Researcher: What surface does the binder cover on this NUDIX hydrolase from Actinomycetes?

Modeller: It spans an acidic helix, exposed tyrosines, a proline-containing loop and an arginine-rich patch.

Researcher: The target is: MADDPSARSRPFVAAGVLFWDEPGRVMLVRPTYKKGWDIPGGYVEATEAPRETCIREIWEELGIDVELGQLLVADWAPSPEEGDKLLFVFDGGSLTAQQLAAIRLQTNEIAEYAFRELSEVTESLIPRLARRVLAAAGARTTGQTVYLEHGRPAGGLMRVQLSSTS

The starting binder, 68 residues long and our first reference, is: MSESNRRLTKREYYKRQREKFRERYGLSKPIKDIDDFYKAAEKYIETNREELEKLDPDVTPDSLISIL

Predicted complex (target, then binder):
Amino acid sequence: MADDPSARSRPFVAAGVLFWDEPGRVMLVRPTYKKGWDIPGGYVEATEAPRETCIREIWEELGIDVELGQLLVADWAPSPEEGDKLLFVFDGGSLTAQQLAAIRLQTNEIAEYAFRELSEVTESLIPRLARRVLAAAGARTTGQTVYLEHGRPAGGLMRVQLSSTS
Amino acid sequence: MSESNRRLTKREYYKRQREKFRERYGLSKPIKDIDDFYKAAEKYIETNREELEKLDPDVTPDSLISIL
């Protein structure tokens, strides 16, 4: 059968980063271009890996250099406007006082940032992003990257894993 | 502005997405700013909730155009 590339998913790919403070609160940003809050991040550009996207977006938005930790979340979350979309969330770690003092917001894009308790993220973020952030916090604790769909575990189809064949 | 004229800032990208929303959903009224977008999007969601919730069960105006 002839291969038809249009029959395959070609998702947009985006990536974001969670930063934490000493009490374990998470950094949210308030963009100038939408009402809701967000996390730092953006679309993966051509020839970029998602981790490189995060490093670039953090420099552009916050003016700091960072080293990323583990991947926390992979989330399959298509949208009506853009179709198929895959999102990654990386652990940015706890920012030091020196890193916080070095933050220089790109004020045309980011109006402010704030550290929020995990119990409060649903007040600021759209529901799928809030679920994604909460799941990412859990993954950080367990050390296990989680797969989500629209910010939800894909648990409705989970089955006991059979042993692999050799 | 970036010296590369190929990559939009996110502010420019979101403005473009709001304009595409008007075109995609057949709205004749211009979307001048963020507040206009939210009013139009809330109305559209109210009218089309069943279809929109098939893709995103917790659809909001922001979720229609958000990158993340």

How are edits to the binder judged?

Modeller: Structures and outcomes alike are computed, not measured, with binding changes reflecting how a prediction model rates each variant's interface. Each step is compared with the reference, the best design so far.

Researcher: What does Q17K do, in helix 2?

Modeller: It is predicted to leave binding about the same. Glutamine only grazes target E81 and E82, while lysine forms a salt bridge with E82. Hydrogen bonds lost elsewhere may offset that.

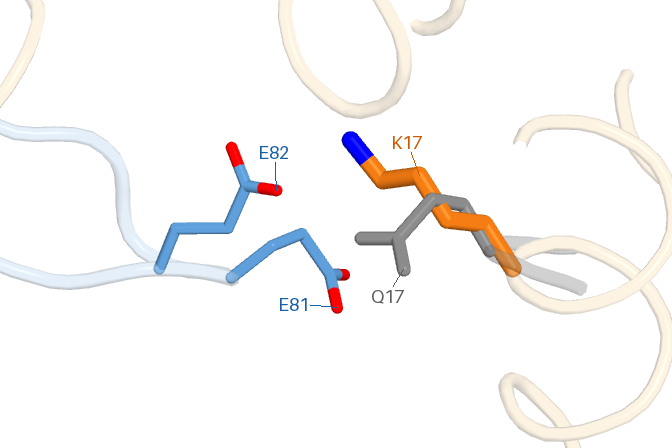
Q17K near target E81 and E82, with the old side chain gray, the new one orange and target residues blue. Throughout, dashed lines are the polar contacts of just the one model drawn; the discussion ignores those that don't recur across predictions.

Researcher: And S66Q, in the C-terminal tail?

Modeller: Predicted binding hardly moves. Glutamine keeps the hydrogen bonds to target K34 and K85, trading a backbone bond to R128 for packing against I126.

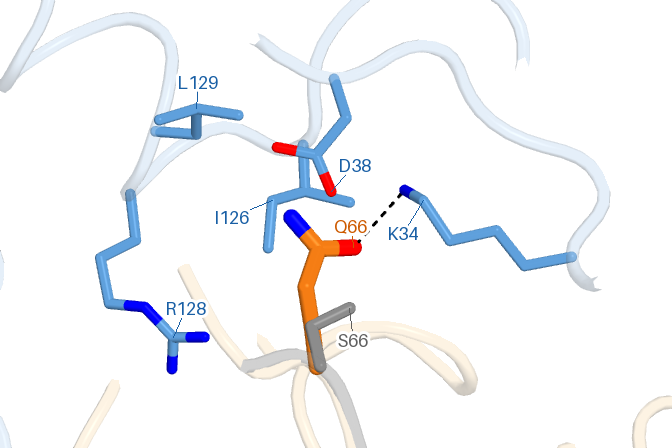
S66Q with target K34, I126 and R128.

Researcher: What about R7K/D62E/L68V?

Modeller: Together they are predicted to impair binding. K7 loses the salt bridge to target E60. E62 pairs with target K34 but approaches the like-charged D38, and the shorter V68 no longer reaches target I39 and L87. Any of these could contribute.

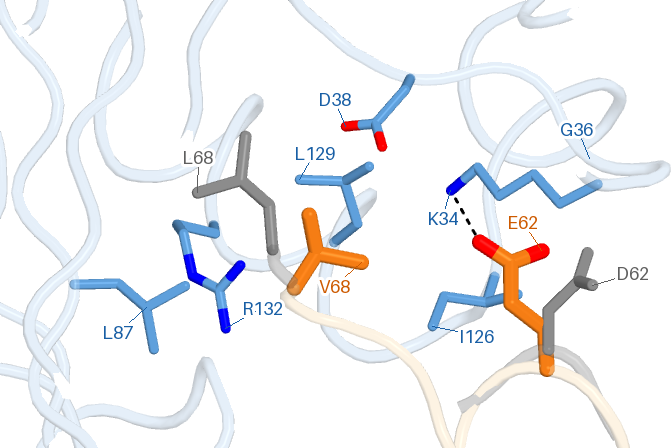
L68V and D62E with target K34, D38 and L87.

Researcher: How does K10R/L55I/L68R fare?

Modeller: This set is predicted to impair binding, though the new contacts look reasonable. R10 keeps lysine's salt bridges to target E57 and E61, I55 spreads over target P78 to P80, and R68 pairs with target D38 while leaving L87. Binder D58, D62 and S63 lose contacts, which may be the cost.

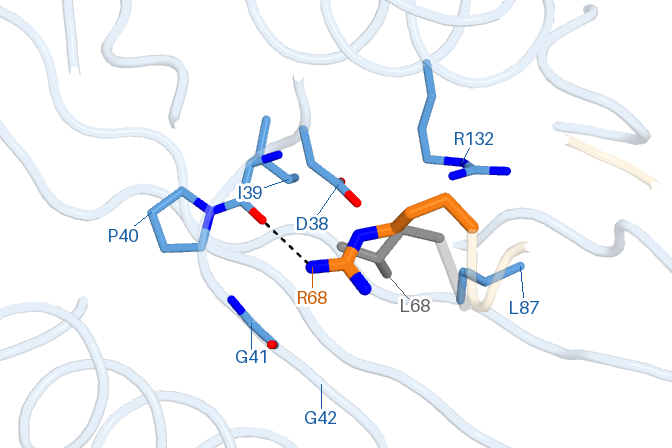
L68R with target D38, I39 and L87.

Researcher: And K10R/L68M?

Modeller: The pair is also expected to impair binding. R10, in helix 2, swaps target E57 for D38 as a partner, while M68 retains leucine's packing on target I39 and L87. The contacts offer no clear explanation. K10R is common to both steps but never appears alone.

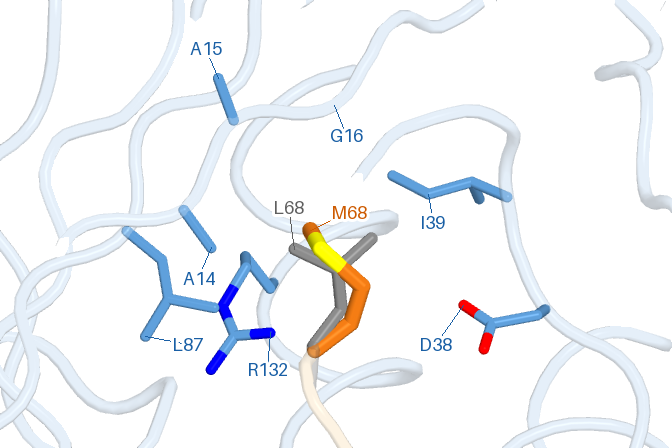
L68M with target A15, I39 and L87.

Researcher: What happens with T9S/R24K?

Modeller: No real change in binding is predicted. Serine preserves threonine's hydrogen bond to target E109. K24 keeps the salt bridge to target E81 without arginine's packing and backbone contact, so the charge may suffice.

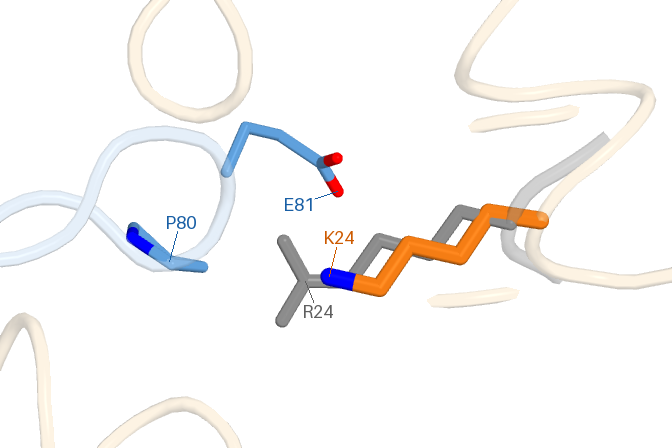
R24K with target P80 and E81.

Researcher: How about K10Y/R18F/T60Y?

Modeller: That is predicted to impair binding severely, and the binder cannot be placed reliably. The edits remove K10's charge, R18's hydrogen bond to the backbone of target Y33, and the small threonine against target P127. Lost polar contacts or added bulk could be responsible.

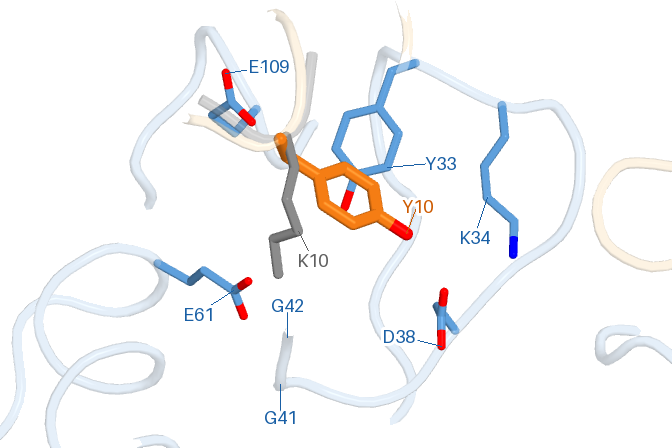
K10Y laid onto the earlier design's pose, with target Y33, E61 and E109.

Researcher: And Y13F/I34H?

Modeller: Here too the edits are predicted to impair binding greatly, leaving the pose uncertain. Phenylalanine lacks the hydroxyl that lets Y13 bond to target Y43 and E82. Histidine puts a polar ring where I34, in helix 3, rests against target Y33 and K35.

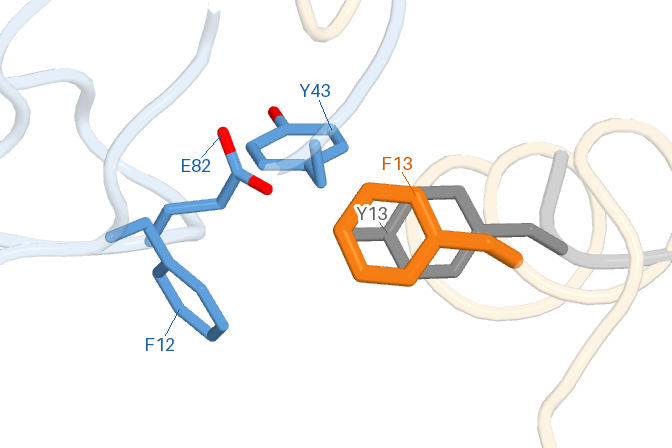
Y13F with target F12, Y43 and E82.

Researcher: What does Y13R/I34L/L55V give?

Modeller: Binding is predicted to stay roughly level. R13 lies against target Y43 without tyrosine's hydrogen bonds, L34 still meets target Y33, and V55 covers target P78 to P80. So Y13's hydroxyl seems dispensable in this combination, which hints that histidine was the trouble in the previous step.

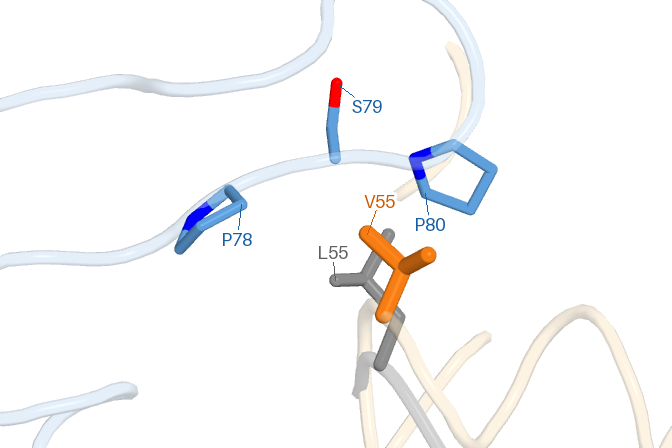
L55V with target P78, S79 and P80.

Researcher: What about K10V/R11S?

Modeller: They are predicted to impair binding. Valine still touches target Y33 but gives up the salt bridges to E57 and E61 and the hydrogen bond to G41. S11 loses arginine's packing on target Y33. Leaving those acids unpaired is a plausible cause, though not an isolated one.

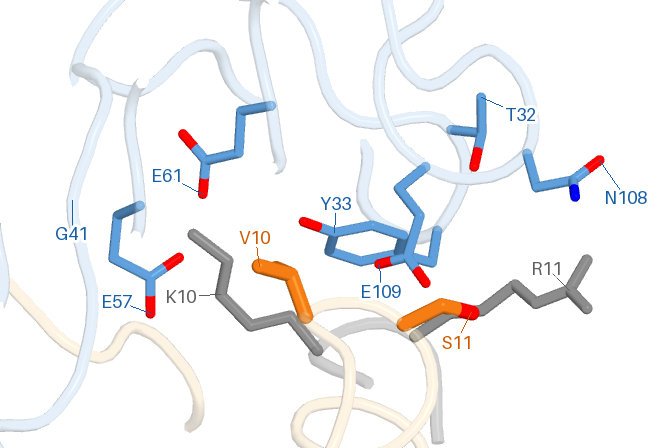
K10V and R11S with target Y33, E57, E61 and E109.

Researcher: And R11K/I67L?

Modeller: Conservative as they are, these edits are predicted to impair binding. K11 keeps arginine's contacts. L67 still lies against target G42 and Y43 but loses its backbone bond to K85, and binder S63 and S66 lose hydrogen bonds too. Leucine's different branching may unsettle the tail.

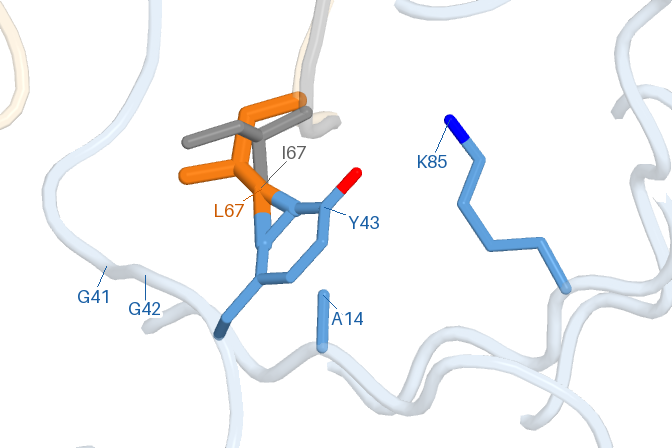
I67L with target G42, Y43 and K85.

Researcher: What does L55I do alone, in helix 3?

Modeller: It is predicted to improve binding and becomes the reference. Leucine packs only against target P80, whereas isoleucine covers P78, S79 and P80, keeping the backbone bond to H150. Branching near the backbone seems to suit this loop. The earlier loss with K10R/L55I/L68R probably came from the accompanying edits.

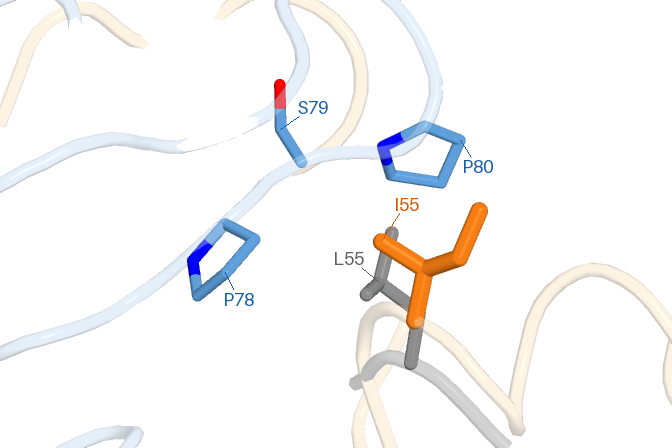
L55I with target P78, S79 and P80.

Researcher: How does R11H/D58K fare?

Modeller: It is predicted to impair binding sharply, with no dependable placement. Loop residue D58 pairs with target R131 and R152 in the reference, so lysine would probably be repelled. Histidine replacing R11 beside target Y33 may also matter.

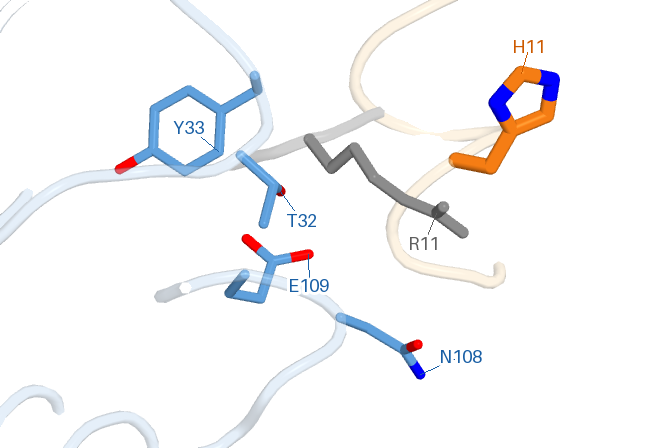
R11H laid onto the earlier design's pose, with target Y33 and E109.

Researcher: And F21W, in helix 2?

Modeller: This edit is predicted to impair binding heavily. Phenylalanine only brushes target E81, while tryptophan packs against it and adds a hydrogen bond. Binder T9 loses its bond to target E109, but the contacts don't explain so large a drop.

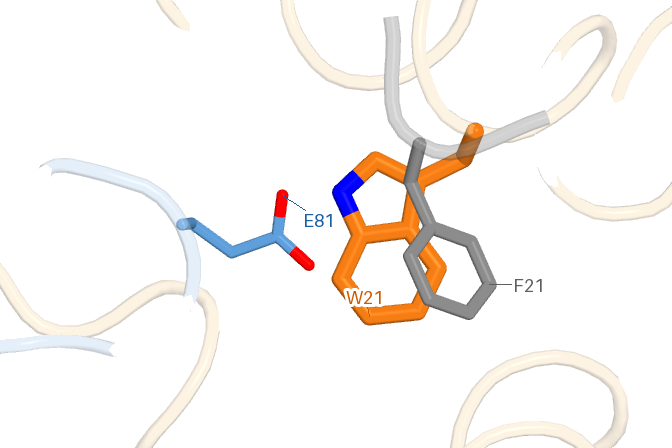
F21W with target E81.

Researcher: What about D56I, in the loop after helix 3?

Modeller: That alone is predicted to impair binding greatly, and no trustworthy pose emerges. Aspartate sits against target P80 and forms a salt bridge with R128. Isoleucine cannot pair with arginine, so the acid appears to be an anchor, though it may also shape the binder's loop.

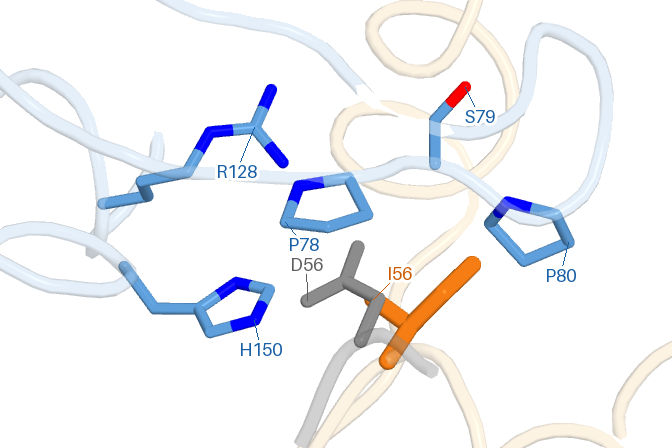
D56I laid onto the earlier design's pose, with target P80 and R128.

Researcher: And K10W/L64V/I67M?

Modeller: The combination is predicted to impair binding severely, again without a credible pose. Tryptophan puts uncharged bulk beside target E57 and E61. Valine shortens L64, which contacts target P80 and E81, and methionine replaces the branched I67 against target G42 and Y43. Their effects can't be separated.

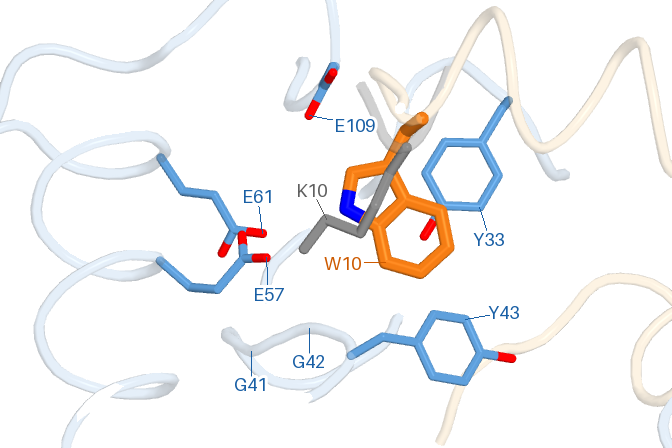
K10W with target Y33, E57 and E61.

Researcher: What does I55V do?

Modeller: Predicted binding is essentially unchanged, so isoleucine stays. Valine makes the same contacts with target P78 to P80 and H150, suggesting that their shared branching matters more than length.

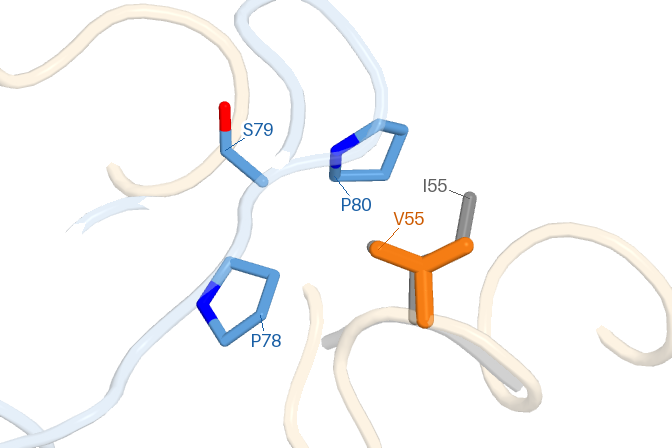
I55V with target P78, S79 and P80.

Researcher: How about R11V/R24K/L68N?

Modeller: This set is predicted to improve binding and is carried forward as the reference. V11 packs against target Y33 and E109, losing arginine's backbone bond, and K24 keeps the salt bridge to target E81. N68 exchanges leucine's hydrophobic contacts around target I39 and L87 for hydrogen bonds to D38 and R132 and packing on L129. A small amide may suit those charged neighbours, but no edit can be credited alone.

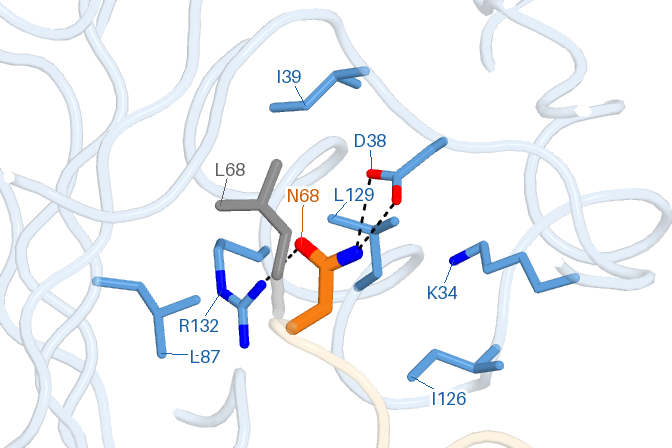
L68N with target D38, L129 and R132.

Researcher: And Y25H/D33S?

Modeller: The pair is predicted to improve binding, giving a new reference. H25 keeps tyrosine's hydrogen bond to target E81 without its packing, while binder F21 and L64 gain contacts with that glutamate. Binder position 33 has no lasting target contact before or after. The smaller ring may let its neighbours settle, but either edit could be responsible.

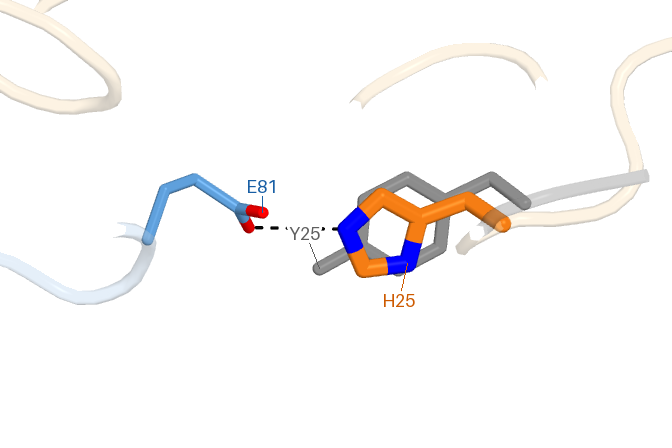
Y25H with target E81.

Researcher: Which design is best overall?

Modeller: That one, carrying R11V/R24K/Y25H/D33S/L55I/L68N. It has a confidently modelled interface and is predicted to bind far better than the start.

Its sequence is: MSESNRRLTKVEYYKRQREKFREKHGLSKPIKSIDDFYKAAEKYIETNREELEKIDPDVTPDSLISIN

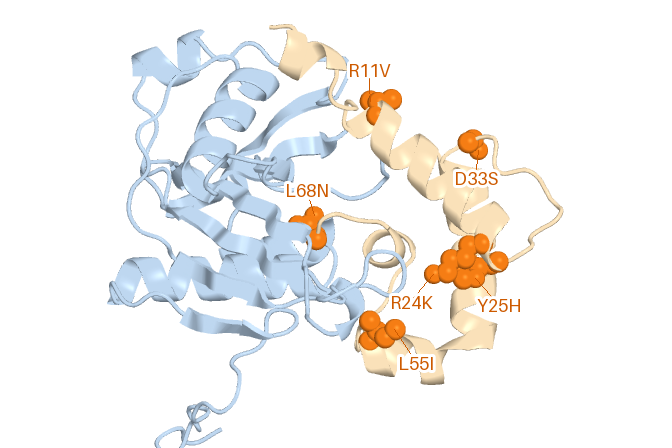
The final complex, with the target pale blue, the binder pale orange and side chains that differ from the start as orange spheres.

Researcher: So what does this target want from a binder?

Modeller: The predictions favor matched charges: binder K10 facing target E57 and E61, and binder D56 and D58 facing target R128, R131 and R152. D56 has the most direct support. Every variant replacing K10 is predicted to impair binding, though always alongside other edits.

They also favor isoleucine or valine at binder 55 against target P78 to P80, aliphatic side chains at binder 11 and 34 against target Y33, and isoleucine at binder 67 against target G42 and Y43. Less certainly, they favor a positive charge at binder 24 and histidine at 25 beside target E81, and asparagine at binder 68 between target D38 and R132.

They argue against removing the loop acids, putting aromatic bulk at binder 10, or enlarging F21 to tryptophan. Extra contacts alone don't ensure better predicted binding.